User: The target is a DUF1249 domain-containing protein from Gammaproteobacteria, possibly just one domain of it, and the binder is an 81-residue minibinder.

Target: MLGSGYRLWHGEAPRSFAGLMAVYESNYRRLLVLAPGLDTLEAAVSRVPGCLDLHLRVLERHRYTTLLHLTYYFDEPGGGLRADPDLTIRVYHDARQAEAVACTRPQRGGGEGCTLAGRWRMNRFLEKWLAYCLAQGHGFPPAARPRRARLAAADPAVP

Starting binder: NKIELSERAKKYLKHIVSISVEALLDPEALEKIEEVLEENKGEEEDEIEKLILKVIIESLKKREENEEARKLLKFAEFFAQ

Backbone model:
């Protein structure tokens, strides 16, 4: 069922610390392909015909880290929306790593819910999910569209 | 009328797919997911997840008229490869 189609990205032992770091590095690279303008994005939706709409929203932005939300939404009876898989992702820019965090709120996860095995499982899911999103053609174009910012960036191709 | 998954089953469903598909699955699939969990208590989580994903795929295939089910089937089949 999950056999040959569900592959480890290779070379690292499952559920090891080294394997987890390699997954974080893989997630960073795929995330930047998905959202090349992440440094200026706030919120965006990627729509591909025949696929669920992919929603990205930056929650916090700091000098060396960015915290973002990536999810699909499903309608609830009664008019609300349910986010699923509802991942919060922390990007470590200097380390070139991205981590799906299991416990972003102490009261939800009991503060100690992030075991190595649990982090491995969640981040392997993110790795496969990002690969799926890219394979389907999802993407979030750069938000660097303000006219003054474009001119100030000294684009050499601008006539 | 409706068969609902146990809280334990819901945890596996979220872990395997991390997408809430319960409302799209037919009652036979929901029952089979519970059977998989009971019959496989000693198995590795990866093996249990494989079995549950197979049940989900077969159920979603029965819902070809539902657009959301078709989109989720595409997702689930990618994860099954």
């Amino acid at each position: 069922m999950l056999g040959s189609g569900y592959r480890l990205w290779h070379g690292e032992a499952p559920r090891s610390f080294a394997g987890l770091m390699a997954v974080y590095e893989s997630n960073y690279r795929r995330l930047l392909v998905l959202a090349p303008g992440l440094d200026t994005l706030e919120a965006a939706v990627s729509r591909v015909p025949g696929c669920l709409d992919l929603h990205l929203r930056v929650l916090e932005r700091h000098r060396y880290t960015t915290l973002l939300h990536l999810t699909y939404y499903f309608d609830e009876p009664g008019g609300g929306l349910r986010a699923d898989p509802d991942l919060t992702i922390r990007v470590y820019h200097d380390a070139r790593q991205a981590e799906a965090v299991a416990c972003t709120r102490p009261q939800r996860g009991g503060g100690e819910g992030c075991t190595l095995a649990g982090r491995w499982r969640m981040n392997r899911f993110l790795e496969k999910w990002l690969a799926y999103c890219l394979a389907q053609g999802h993407g979030f174009p750069p938000a660097a569209r303000p006219r003054r910012a474009r001119l100030a960036a000294a684009d050499p191709a601008v006539p | 009328n409706k068969i609902e998954l146990s809280e334990r089953a819901k945890k596996y469903l979220k872990h395997i797919v991390s997408i809430s598909v319960e409302a799209l699955l037919d009652p036979e699939a929901l029952e089979k997911i519970e059977e998989v969990l009971e019959e496989n208590k000693g198995e590795e989580e990866d093996e249990i997840e494989k079995l549950i994903l197979k049940v989900i795929i077969e159920s979603l295939k029965k819902r070809e008229e539902n657009e959301e089910a078709r989109k989720l089937l595409k997702f689930a089949e990618f994860f099954a490869q």

How does the binder sit?

Reply: All structures and binding outcomes here come from computation, not measurement. The binder's fourth helix supplies most of the contacts. Its Phe75, Phe78 and Phe79 lie against a largely aromatic target surface formed by Tyr72, Phe125, Lys128, Trp129, Ala131 and Tyr132. Its Glu68, Lys71 and Leu72 cover the target's Gly50, Cys51, Leu52 and Phe74.

Elsewhere, the binder's loop residues Ile19 and Ser20 hydrogen-bond to target Asp84, and Ser20 also to Arg82. Target Arg121 rests against binder His15 and forms a salt bridge with binder Glu45.

User: Does mutating the binder's lysine 50 to alanine enhance binding?

Reply: No, it reduces predicted binding. Neither side chain at this third-helix position keeps a lasting contact with the target, so the contacts don't explain the loss. The starting design remains the parent, the best design so far, on which each candidate is built.

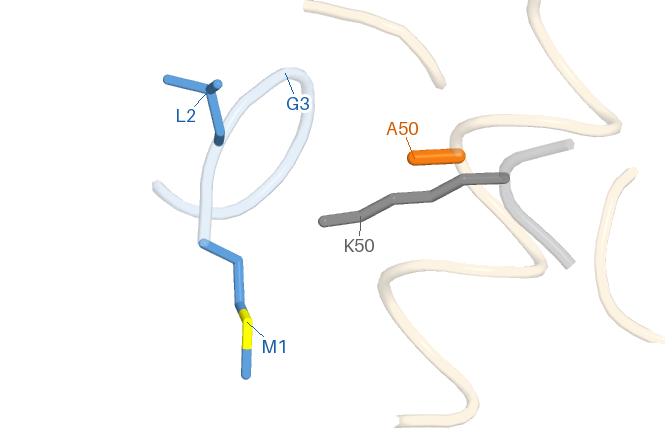
Lysine 50 to alanine near target Met1, Leu2 and Gly3, with the old side chain gray, the new one orange and target residues blue. The close-ups each come from a single predicted structure, whose polar contacts are dashed; a bond that most other predictions lack is treated as absent in the text.

User: True or false: relative to the parent, glutamate 49 to valine would favor binding.

Reply: False; predicted binding is about the same. The binder settles a little differently, but neither residue at this third-helix site engages the target consistently. The parent stays.

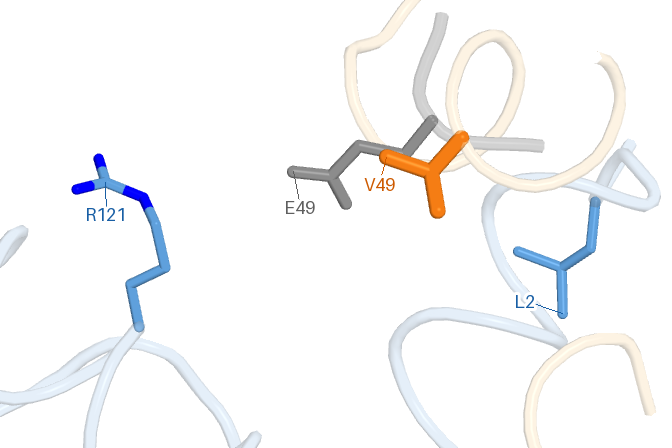
Glutamate 49 to valine, with target Leu2 and Arg121.

User: Is isoleucine 52 to methionine bad news for binding?

Reply: No, neither good nor bad in the model. One hydrophobic residue replaces another in the third helix, and neither holds on to the target. Binder Glu45 nestles against target Arg121, without evident benefit, and the mutation is not kept.

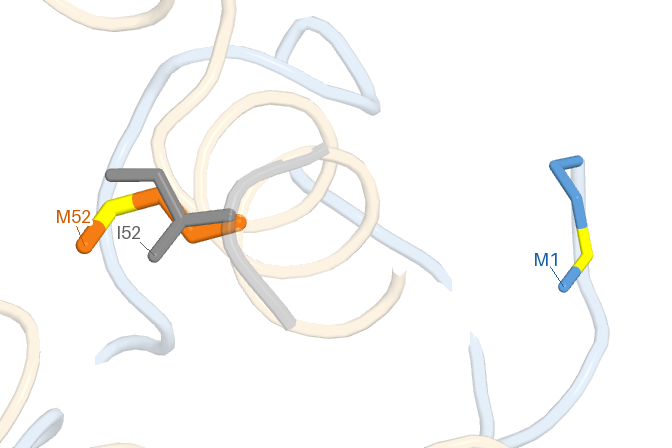
Isoleucine 52 to methionine, with target Met1.

User: Is phenylalanine 79 to tyrosine likely to strengthen binding?

Reply: No, it is predicted to weaken it. Phe79 lies against target Phe125, Lys128 and Trp129, whereas tyrosine misses Trp129. The binder moves, and its Leu72 leaves target Leu52. The added hydroxyl may be hard to accommodate among these nonpolar rings.

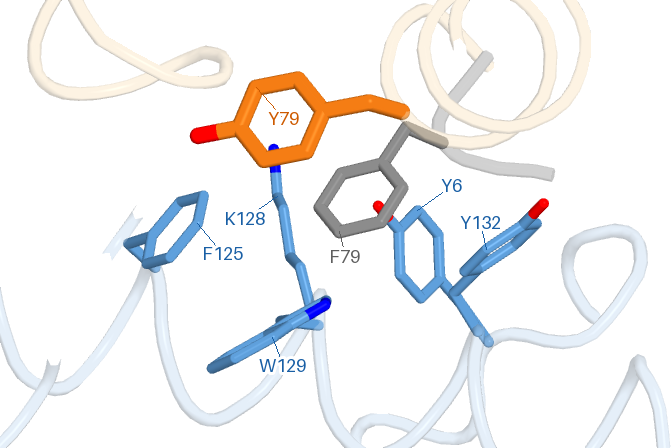
Phenylalanine 79 to tyrosine, with target Phe125, Lys128 and Trp129.

User: Does lysine 74 to tryptophan enhance binding?

Reply: No, predicted binding falls sharply. Lys74, in the fourth helix, only grazes target Gly50, Cys51, Tyr132 and Gln136. With tryptophan, the model cannot place the binder reliably. Perhaps this edge has room for a flexible chain but not a rigid double ring.

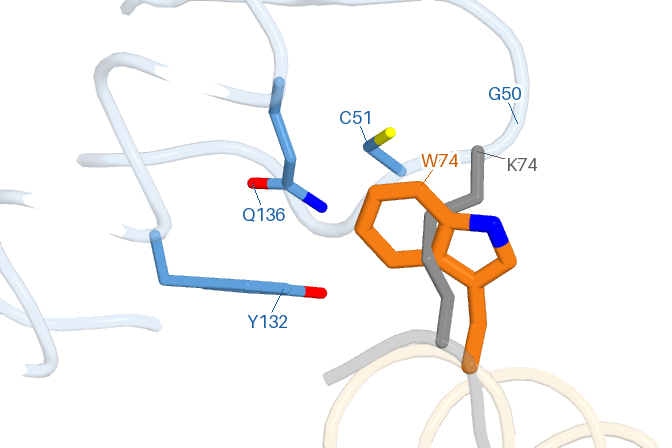
Lysine 74 to tryptophan, with target Gly50, Cys51, Tyr132 and Gln136.

User: True or false: phenylalanine 78 to alanine would favor binding.

Reply: False; the model strongly disfavors it. Phe78 covers target Ala131 and Tyr132, while alanine reaches only Tyr132. The binder repositions, gaining a hydrogen bond from His15 to target Arg121 but losing Leu72's contact with target Leu52. A methyl group probably cannot replace the ring's broad surface.

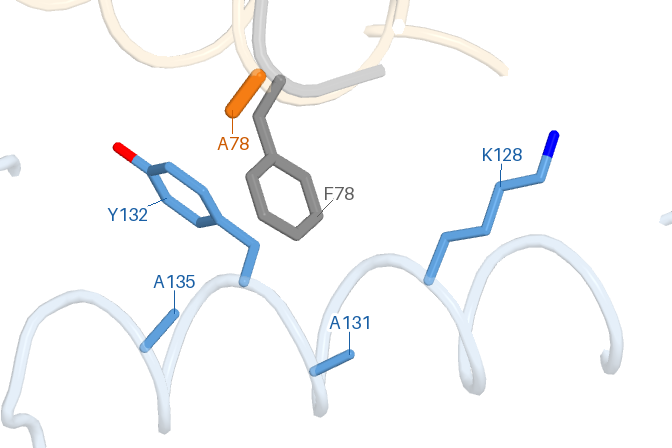
Phenylalanine 78 to alanine, with target Ala131, Tyr132 and Ala135.

User: Is phenylalanine 78 to leucine bad news?

Reply: Yes, very bad news for predicted binding. No dependable arrangement of the complex emerges, so the new contacts are unknown. Leucine is hydrophobic too, which suggests that the patch at target Ala131 and Tyr132 also needs the ring's size or flatness.

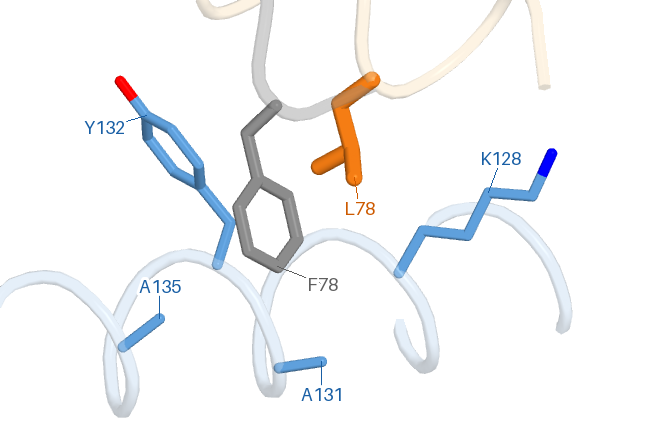
Phenylalanine 78 to leucine, with target Ala131, Tyr132 and Ala135.

User: Is lysine 71 to tryptophan likely to strengthen binding?

Reply: No, it is expected to weaken it greatly. Both residues meet target Gly50, Cys51 and Leu52, but the binder is displaced. Its His15 picks up target Met122, while its Leu72 loses target Leu52. The bulky ring may keep its local contacts at the expense of the helix's fit.

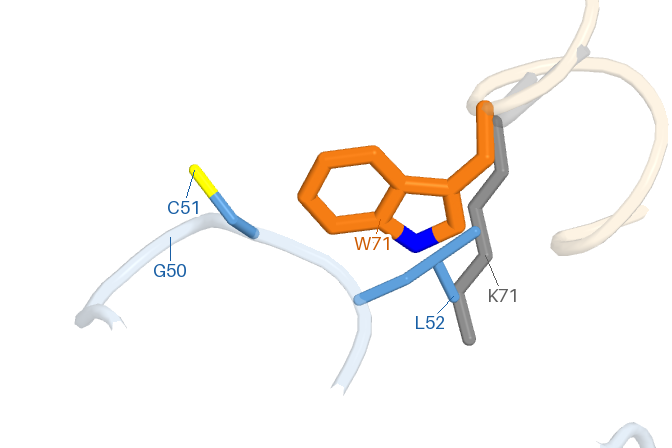
Lysine 71 to tryptophan, with target Gly50, Cys51 and Leu52 and the old binder laid onto the new pose.

User: Does lysine 71 to valine enhance binding?

Reply: No, it greatly reduces predicted binding. Valine keeps only target Leu52, giving up Gly50 and Cys51. As the binder moves, its Glu68 gains a salt bridge to target Arg82, but its Ser20, Leu72 and Phe79 part from target Arg82, Leu52 and Trp129, respectively. Both substitutions suggest that this site suits a long, slender side chain.

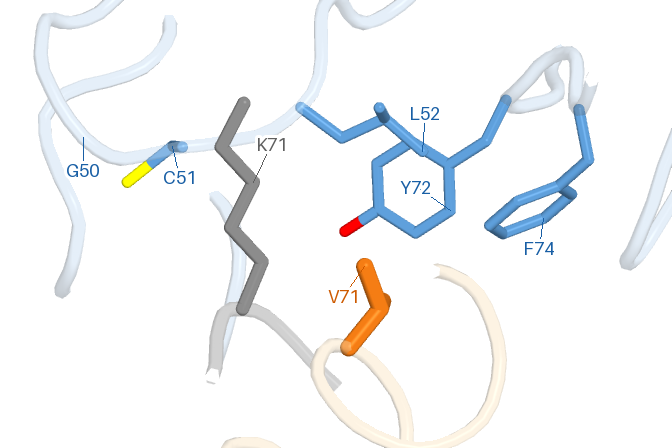
Lysine 71 to valine, with target Gly50, Cys51 and Leu52.

User: True or false: isoleucine 16 to phenylalanine would favor binding.

Reply: False; computed binding is essentially unaffected. Either residue at this first-helix position merely brushes target Phe125. Binder Ile19 loses its backbone hydrogen bond to target Asp84 at no apparent cost. The parent is unchanged.

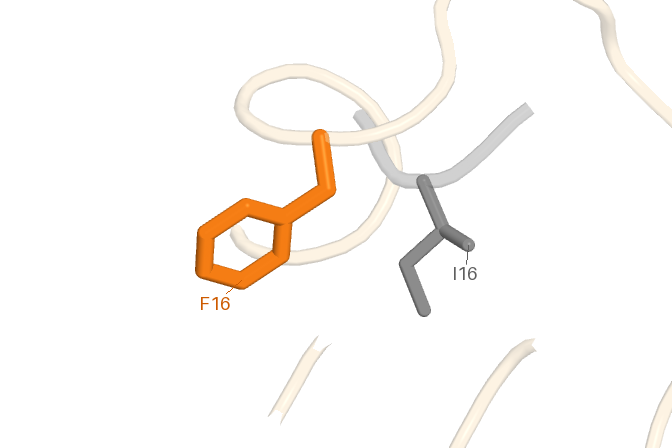
Isoleucine 16 to phenylalanine, with no target residue close enough to be drawn.

User: Is valine 17 to lysine bad news?

Reply: Yes, predicted binding is weaker. Both side chains only skim target Phe125, but the binder shifts and its neighboring loop loses two hydrogen bonds, Ile19 to target Asp84 and Ser20 to target Arg82. The new charge may act indirectly, by unsettling the end of the first helix.

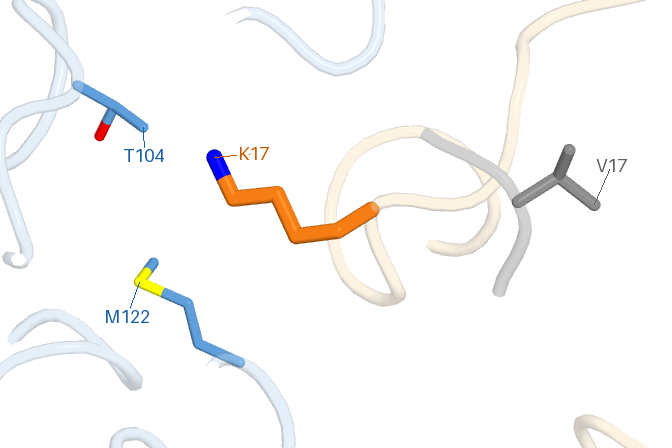
Valine 17 to lysine, with target Thr104 and Met122 and the old binder laid onto the new pose.

User: Is phenylalanine 78 to lysine likely to strengthen binding?

Reply: No, the prediction is much weaker binding. The model finds no trustworthy placement for the binder. As with alanine and leucine, removing the ring from target Ala131 and Tyr132 is the likely common cause.

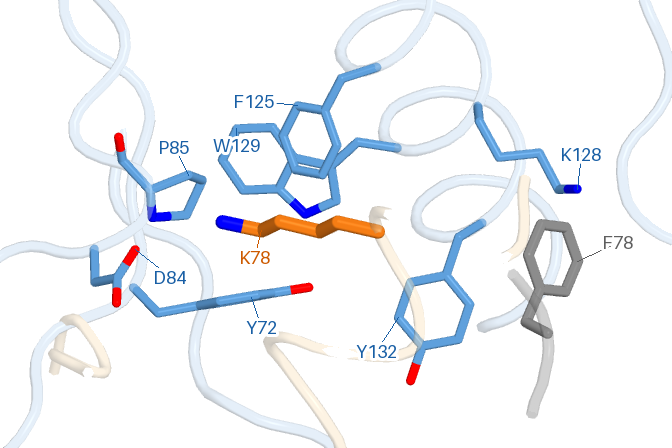
Phenylalanine 78 to lysine, laid onto the parent's pose, with target residues including Phe125, Lys128, Trp129 and Tyr132.

User: Does lysine 50 to phenylalanine enhance binding?

Reply: No, modelled binding is about level, and the parent stays. The ring makes a glancing contact with target Gly3, where lysine has no stable partner. Since phenylalanine is tolerated, lost charge alone seems unlikely to explain the alanine result.

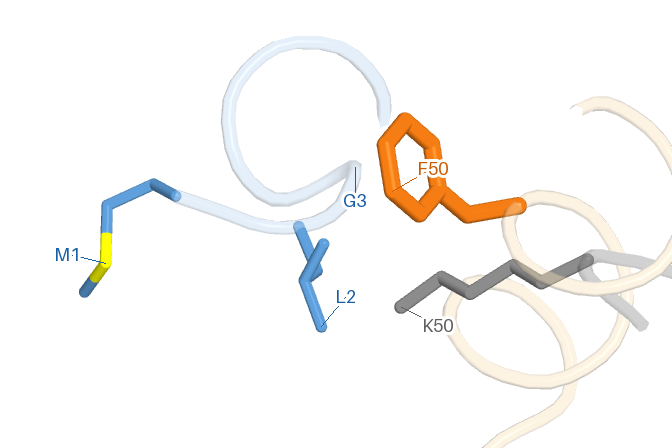
Lysine 50 to phenylalanine, with target Met1, Leu2 and Gly3.

User: True or false: lysine 54 to valine would favor binding.

Reply: False; predicted binding hardly changes. This third-helix position has no persistent target contact before or after, and the mutation is left behind.

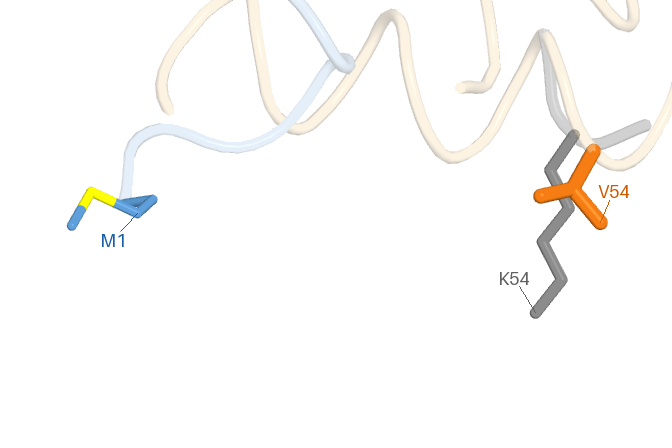
Lysine 54 to valine, with target Met1.

User: Is phenylalanine 79 to glutamine bad news?

Reply: Yes, the predicted loss is large. Glutamine gives up target Lys128 and Trp129 and scarcely reaches Phe125. The binder moves, breaking Glu45's salt bridge to target Arg121 and Leu72's contact with target Leu52. Together with the milder tyrosine loss, this suggests that the site wants a ring, preferably a wholly nonpolar one.

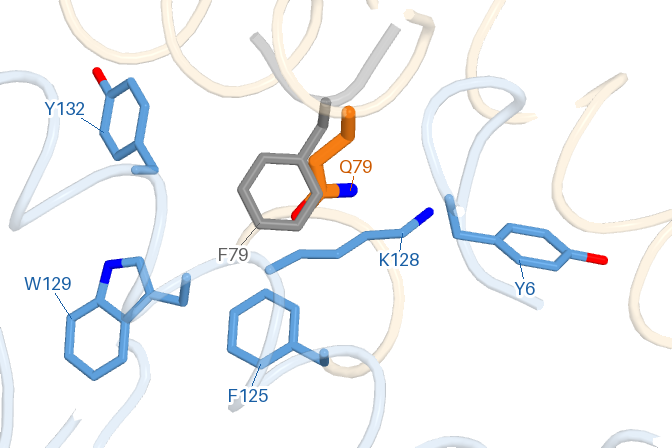
Phenylalanine 79 to glutamine, with target Phe125, Lys128 and Trp129.

User: Is serine 18 to glycine likely to strengthen binding?

Reply: Yes, it is predicted to. Ser18, in the loop, lightly touches target Asp84, and glycine also comes near Pro85 and Phe125. Binder Lys14 gains a salt bridge to target Asp84, and Ile19 settles against target Pro85, although the hydrogen bonds from Ile19 to Asp84 and Ser20 to Arg82 disappear. Glycine's backbone freedom may let the loop fit better. This candidate becomes the parent.

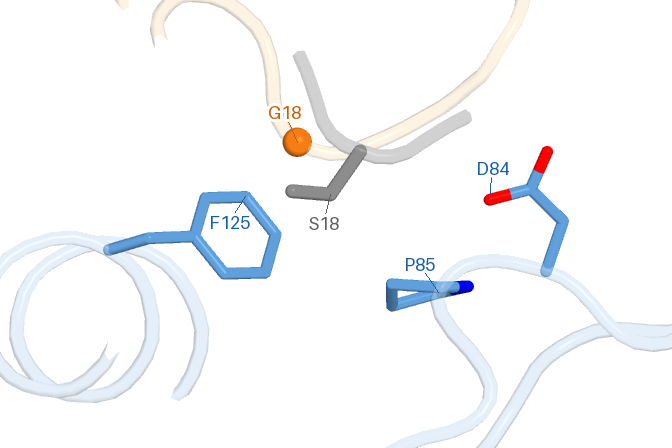
Serine 18 to glycine, with target Asp84, Pro85 and Phe125.

User: Does phenylalanine 75 to methionine enhance binding?

Reply: Yes, it enhances predicted binding. In the parent, Phe75 meets target Tyr72, Phe125 and Tyr132, while methionine keeps only Tyr132. Binder Glu45 draws against target Arg121, but a salt bridge from binder Glu49 to target Lys128 goes, as does Leu72's contact with target Phe74. These contacts don't readily explain the gain, though a flexible chain may fit more easily among the target's rings. The new parent carries Gly18 and Met75.

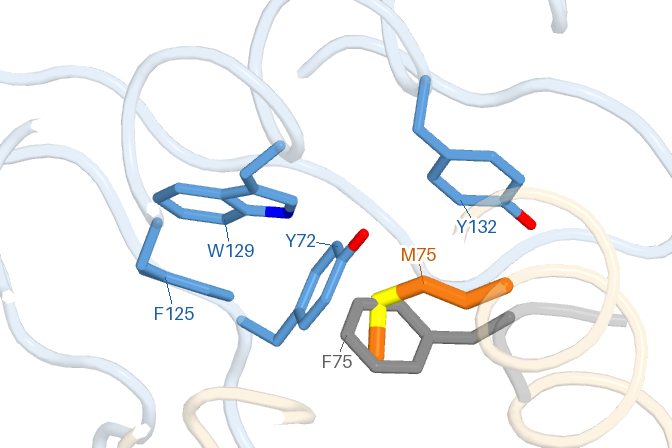
Phenylalanine 75 to methionine, with target Tyr72, Phe125, Trp129 and Tyr132.

User: True or false: leucine 72 to isoleucine would favor binding.

Reply: True, according to the model. By now Leu72 only brushes target Leu52, and isoleucine lightly touches both Leu52 and Phe74. Binder Asp46 gains a salt bridge to target Arg15, Lys74 a hydrogen bond to target Gln136, and Met75 a contact with target Tyr72, while Glu45 lies less snugly against target Arg121. The different branching may seat the fourth helix better. This mutation is kept too.

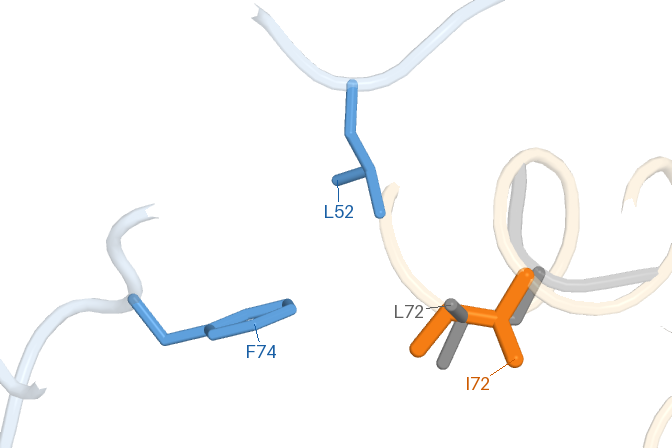
Leucine 72 to isoleucine, with target Leu52 and Phe74.

User: Which design is best overall?

Reply: The one combining serine 18 to glycine, phenylalanine 75 to methionine and leucine 72 to isoleucine. It is predicted to bind far better than the start, and its interface is modelled with confidence.

Final binder: NKIELSERAKKYLKHIVGISVEALLDPEALEKIEEVLEENKGEEEDEIEKLILKVIIESLKKREENEEARKILKMAEFFAQ

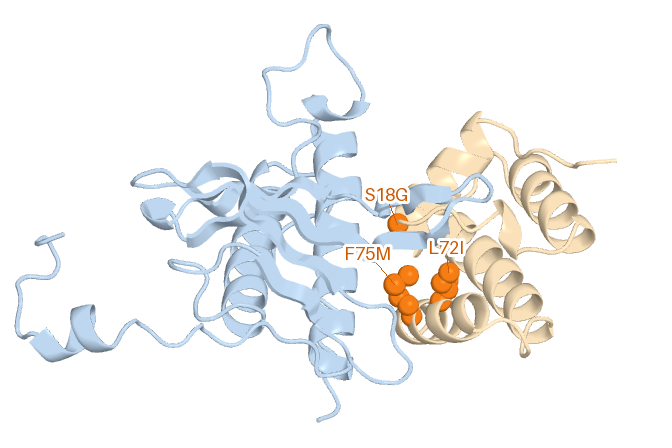
The whole final complex, with the target pale blue, the binder pale orange and the side chains that differ from the start as orange spheres.

User: What does this target want from a binder?

Reply: The predictions favor a fourth helix anchored by two phenylalanines: Phe78 on target Ala131, Tyr132 and Ala135, and Phe79 on target Phe125, Lys128 and Trp129. Beside them, they prefer flexible methionine at 75, against target Tyr72 and Tyr132, and isoleucine at 72. Long, slender lysines suit position 71, along target Gly50 to Leu52, and position 74, reaching target Cys51 and Gln136.

In the loop, they favor glycine at 18, with Ile19 on target Phe74, Asp84 and Pro85, and Ser20 hydrogen-bonded to Asp84. Complementary charges surround this core, though their individual worth is untested: binder Lys11 pairs with target Glu112, Lys14 with Asp84, Glu45 with Arg15 and Arg121, and Asp46 with Arg15.

The predictions argue against losing the ring at binder position 78, adding polarity at 79, and placing tryptophan at 71 or 74, valine at 71, lysine at 17 or alanine at 50. The substitutions at 16, 49, 52 and 54, which lie largely outside the interface, offer no computed gain.